# Side-chain swaps in a minibinder against a Sphingomonas PilZ domain

The surface this binder covered on its target, a PilZ domain-containing protein from Sphingomonas, was a patch of strands and adjoining loops. It offered a tryptophan and a phenylalanine to pack against, along with charged and polar groups. The binder had 63 residues and met it with two helices. All structures and binding outcomes here were computed, and none was measured.

Target sequence: MNTHRGPVADAGKDRLDRRYSNRTAMSLPAVLITSLADEHPAIIQNVSTLGFKLRSEYRVTVGRFLSLNIPGLTAYSGWVAWSYLDQFGLDVANAIPEPVIEHIIAMALQASEGVHHEVKRRNLGI

Starting binder: NPRERRMLRAMRALAEAGIRYLRAGDLRAALESLLDLGLLLEAYRGFRRRERRERRRRGRPPQ

Co-folded model of the target and the binder:
Amino acid sequence: MNTHRGPVADAGKDRLDRRYSNRTAMSLPAVLITSLADEHPAIIQNVSTLGFKLRSEYRVTVGRFLSLNIPGLTAYSGWVAWSYLDQFGLDVANAIPEPVIEHIIAMALQASEGVHHEVKRRNLGI
Amino acid sequence: NPRERRMLRAMRALAEAGIRYLRAGDLRAALESLLDLGLLLEAYRGFRRRERRERRRRGRPPQ
């Protein structure tokens, strides 16, 4: 992200045309379910219309088909598109609707902020 | 289409992994590779049908 010494005029465009609007780093627990029904914990690090970026001690190979169960949501199925160290990308067949992405981001934000946001509701009681 | 290319690469990787597992005698891992490949193939067929519908829709907007 921090390398945008671009060509003559395009640095600003790279910042604007970023799928990056959904790149907010997050840490949301989820469960991976393999095609053999084994379960493995994982952490969602990123979500977009095309899929998820995940971290897990479970070793994956490209092509592994997984269901991703996010507590409180419908499970999402996809396949491992890439892997690197303890991280991998899970591509989904059907684009994830934007409202669902926003909901997942909100869930992750609330989990990281804890109870402080409930207290702040009173401050916004306009 | 980059998404189609990624799906096809993933299918190749699964087939290659399945062969490696069979040669090594790891039948459970080979089975898992075959199951994953079947599921990814079905996802690919659905993607192709949807892509054809989207091309028709872009060429002829809904009335």

Each variant was built on the working design, the best so far, and compared with it. Target residues are labelled as such; all others are the binder's.

## R6Y, A43I and R50Y

R6, in helix 1, formed a salt bridge with target D91. In helix 2, A43 grazed target W79 and A93, while R50 hydrogen-bonded to target N94 and the backbone of target A93.

The triple variant was predicted to be a far weaker binder than the start. It could not be placed reliably on the target. Losing the arginines' polar contacts may have hurt, but no swap was isolated.

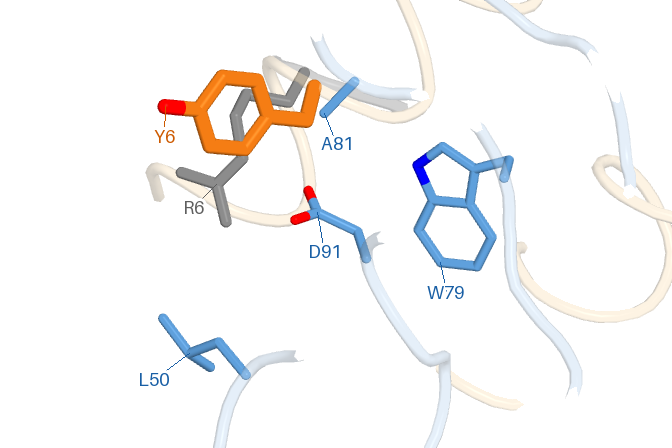
R6Y overlaid on the earlier pose near target W79 and D91, with the old side chain gray, the new one orange and target residues blue. Throughout, dashed lines are the polar contacts of just the one model drawn; the text follows the consensus of the predictions, so the two can differ.

## L39K

L39, in helix 2, rested against target F65. With lysine there, modelled binding rose.

K39 kept that packing and added a hydrogen bond to target S35. Its carbon chain probably stood in for leucine while its polar tip suited the neighbouring serine. L39K entered the working design.

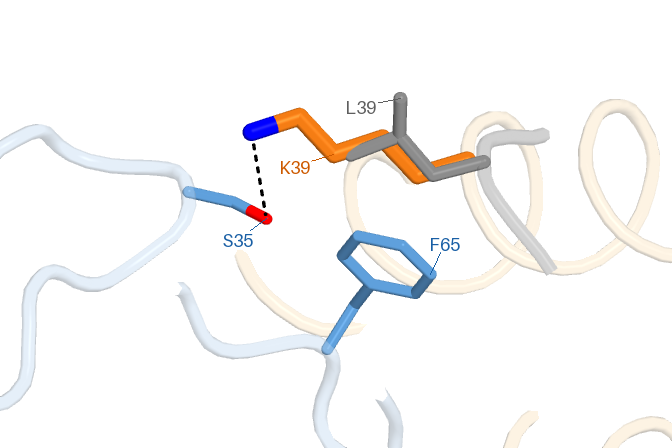
L39K beside target S35 and F65.

## R50P

In the working design, R50 only brushed target N94. Honestly, the R50P variant looked like a step backward in the prediction.

P50 made no lasting contact, and K39 lost its bond to target S35. Proline lacks a backbone amide hydrogen and may have distorted helix 2.

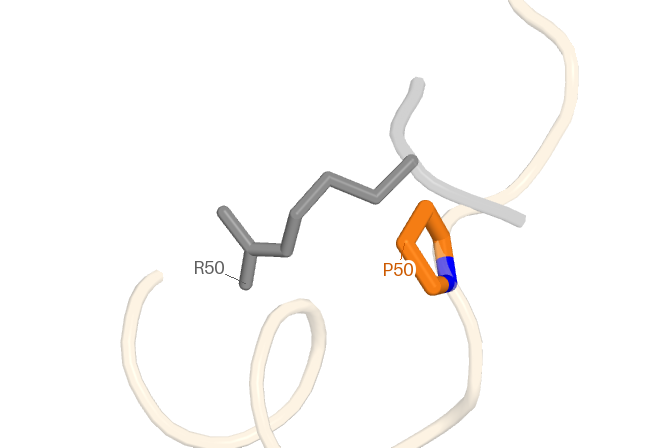
R50P, with the old binder overlaid on the new pose and no target residue close enough to draw.

## L14Y

L14, in helix 1, lay against target G63. Under L14Y, predicted affinity moved sharply downward.

No dependable pose emerged. Packing against glycine means approaching the target's backbone, which probably left no room for a ring.

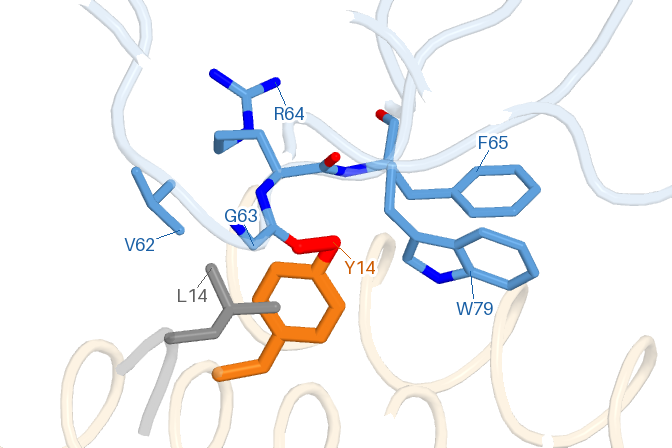
L14Y near target V62, G63 and R64.

## D36S

D36, in helix 2, packed against target R64 and F65, formed a salt bridge with that arginine, and hydrogen-bonded to target S35 and the backbone of target F65. The D36S variant was predicted to engage the target less strongly than the working design did.

Serine kept the packing and the backbone bond but lost the salt bridge, and neither it nor K39 bonded to target S35. The carboxylate seemed to organise this polar cluster.

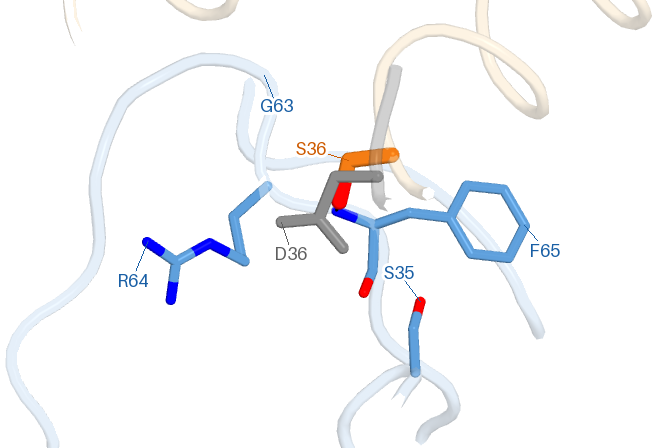
D36S among target S35, R64 and F65.

## R3Y, A13F and K39Y

In helix 1, R3 hydrogen-bonded to the backbone of target V92, and A13 sat against target V62. K39 contacted target S35 and F65. This variant was a much weaker binder by computation.

Y3 kept the backbone bond and reached target W79, F13 hardly met target V62, and Y39 packed against target S35 and F65 without the hydrogen bond. D36 lost its backbone bond, and E32 came near the like charge of target D38. The added bulk may have shifted the binder, though no single ring could be blamed.

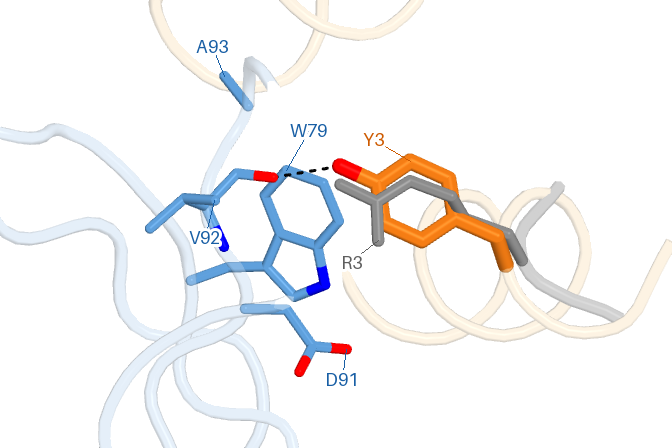
R3Y near target W79 and V92, with the old binder overlaid on the new pose.

## L35G

L35, in helix 2, leaned on target S35. With glycine in its place, modelled binding dropped steeply.

The binder's placement became uncertain. Glycine probably both removed packing and loosened the helix beside D36.

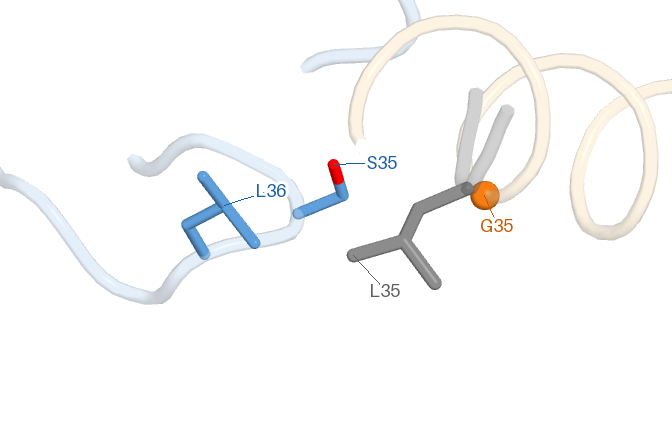
L35G beside target S35 and L36.

## L40W

L40, in helix 2, packed against target W79. The L40W variant looked like a long step backward in the prediction.

W40 touched both target F65 and W79, but K39 lost its bond to target S35. The large indole may have wedged the helix out of position, so touching more residues need not mean fitting better.

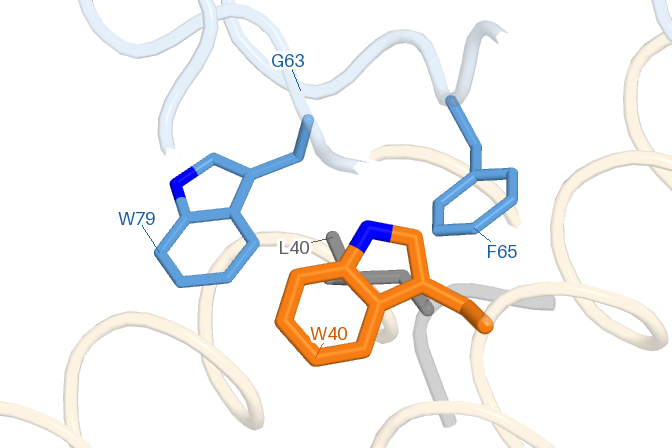
L40W against target G63, F65 and W79.

## R6K, K39V and R50S

R6 paired with target D91, K39 met target S35 and F65, and R50 skimmed target N94. Under these swaps, computed affinity moved far downward.

There was no trustworthy pose to inspect. All three side chains became shorter, plausibly putting polar partners out of reach, but their effects could not be separated.

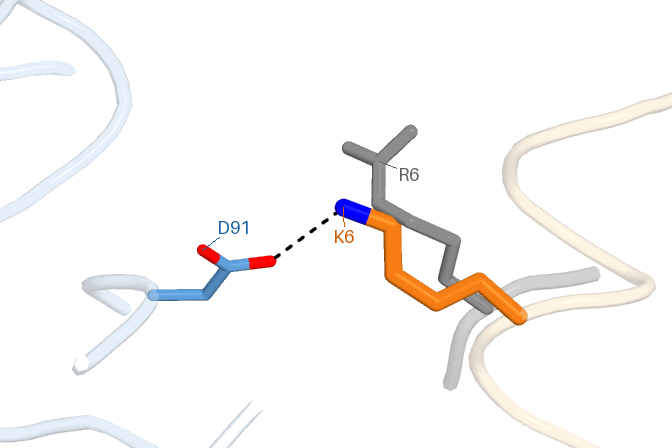
R6K beside target D91.

## A17Q, E32D and D36L

A17, in helix 1, grazed target T61. E32, in helix 2, packed against target L36 and R64 and, like D36, formed a salt bridge with that arginine. The variant was predicted to engage the target far less strongly than the working design did.

No convincing complex formed in the model. Shortening one acid and removing the other probably left target R64 poorly paired, consistent with D36S, although A17Q may also have contributed.

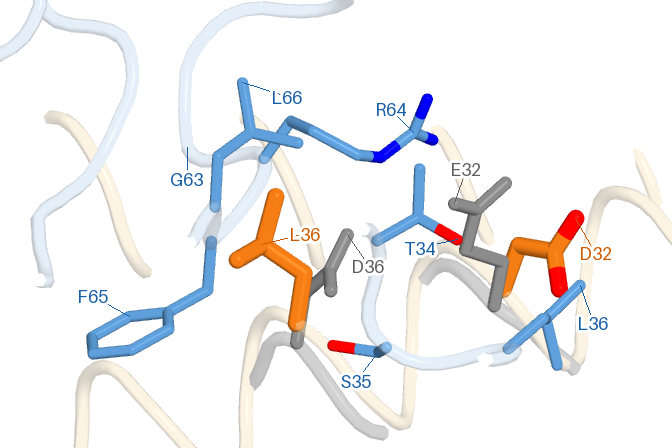
D36L and E32D overlaid on the earlier pose near target S35, R64 and F65.

## K39M

K39 lay against target F65 and hydrogen-bonded to target S35. The K39M variant was a weaker binder in the prediction.

Methionine kept only the packing, as leucine had. That suggested a purely nonpolar side chain was a poorer match here.

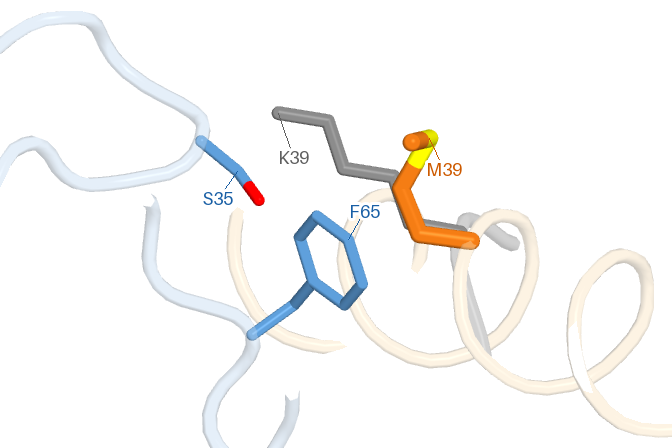
K39M beside target S35 and F65.

## L14A

L14 still rested on target G63. With alanine there, modelled binding rose sharply.

A14 kept that contact, while A10 gained packing against target W79, and L40 against target G63 and F65. The smaller side chain apparently let both helices settle closer, which also fitted the loss with tyrosine. L14A joined L39K in the working design.

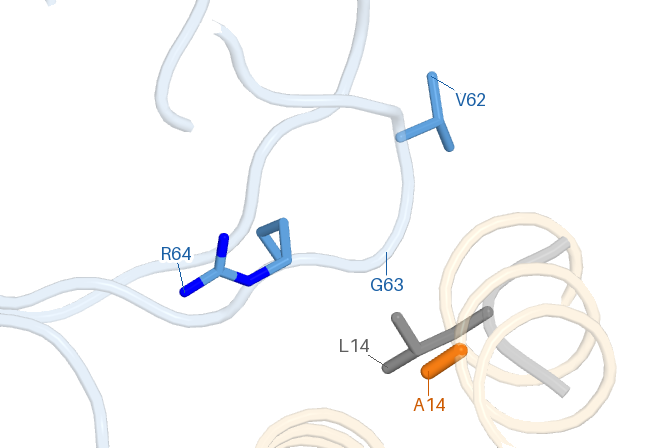
L14A beside target V62, G63 and R64.

## R3Y, R28V and L31H

R3 now touched target W79 as well as bonding to the backbone of target V92. In helix 2, R28 and L31 packed against target L36, and R28 formed a salt bridge with target D38. Honestly, this variant looked like an improvement in the model.

Y3 kept the arginine's contacts and added target L50, whereas V28 and H31 scarcely reached target L36 and the salt bridge disappeared. Aromatic packing may have outweighed those losses, but R3Y was never tested alone and had also appeared in a much poorer variant. All three swaps were carried forward.

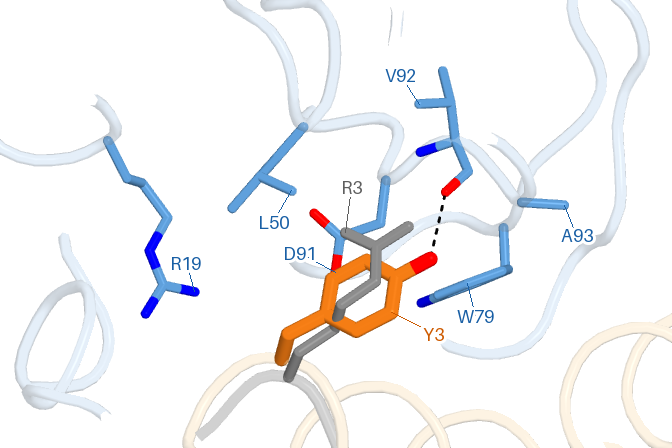
R3Y near target L50, W79 and V92, with the old binder overlaid on the new pose.

## E54L

E54, late in helix 2, had no persistent contact with the target. Under E54L, predicted affinity did not move appreciably.

Leucine found no partner either, presumably because the position lay outside the interface. The swap was not kept.

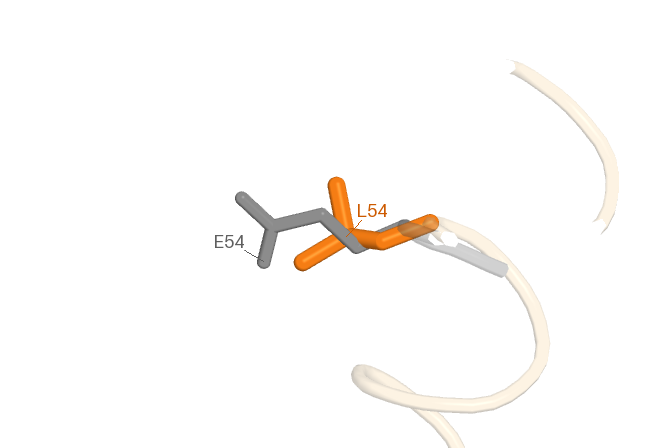
E54L, with the old binder overlaid on the new pose and no target residue close enough to draw.

## K39S

K39 still contacted target S35 and F65. The K39S variant was predicted to engage the target about as strongly as the working design did.

S39 kept the packing but lost the hydrogen bond, while Y3 gained one to the backbone of target A93. That gain may have compensated, or lysine's bond may have mattered less after the intervening swaps. K39 stayed.

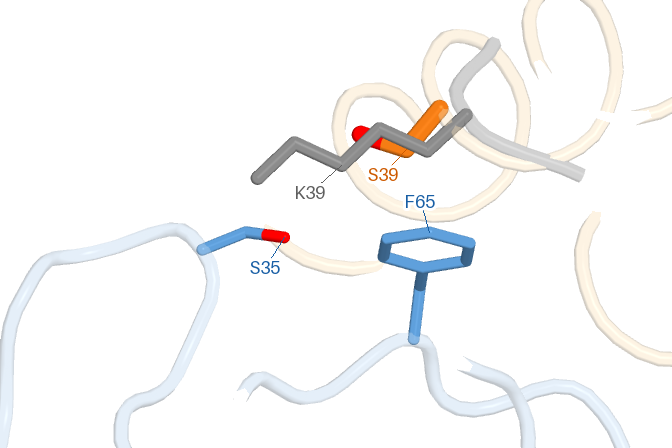
K39S beside target S35 and F65.

## G18A, L35K and R49E

G18 in helix 1 and R49 in helix 2 had no regular target partners, while L35 rested on target S35. In computed binding, this variant was little different from the working design.

A18 and E49 stayed clear of the target, and K35 packed against target S35 and L36. Lysine's carbon chain could plausibly replace leucine where glycine could not. None of these swaps was adopted.

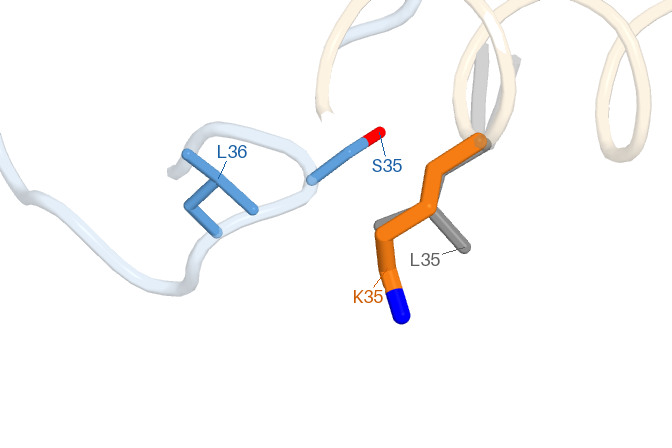
L35K beside target S35 and L36.

## The resulting design and what this target wants

The best design carried R3Y, L14A, R28V, L31H and L39K. It was predicted to bind far better than the start, with a confidently modelled interface.

Its sequence: NPYERRMLRAMRAAAEAGIRYLRAGDLVAAHESLLDLGKLLEAYRGFRRRERRERRRRGRPPQ

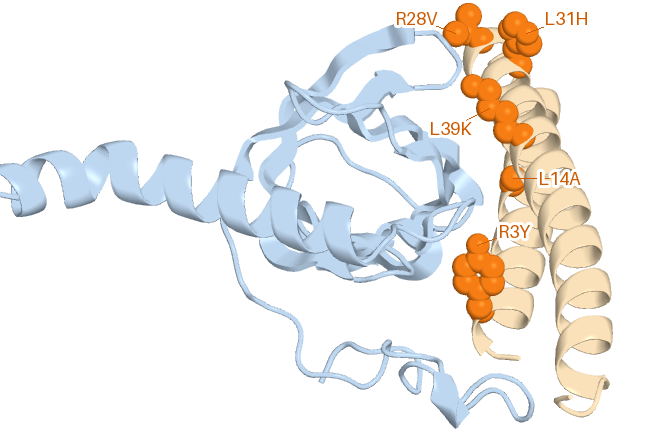
The whole final complex, with the target pale blue, the binder pale orange and side chains that differ from the start as orange spheres.

The predictions favored a close fit over target V62, G63, F65 and W79. That meant a small residue at position 14, supported by A10 and A13, with medium-sized hydrophobic side chains at M7 and L40. They also favored acids facing target R64, most clearly D36, with E32 alongside. Position 35 appeared to need a side chain able to pack, and at position 39 lysine beat leucine and methionine, though serine matched it later.

In the best model, Y3 lay against target L50 and W79, R6 paired with target D91, and R9 and R50 hydrogen-bonded to the target's backbone, although the individual worth of these contacts was not established. The predictions argued against large rings at positions 14 and 40, removing the charge at 36, and putting glycine at 35 or proline at 50 in helix 2.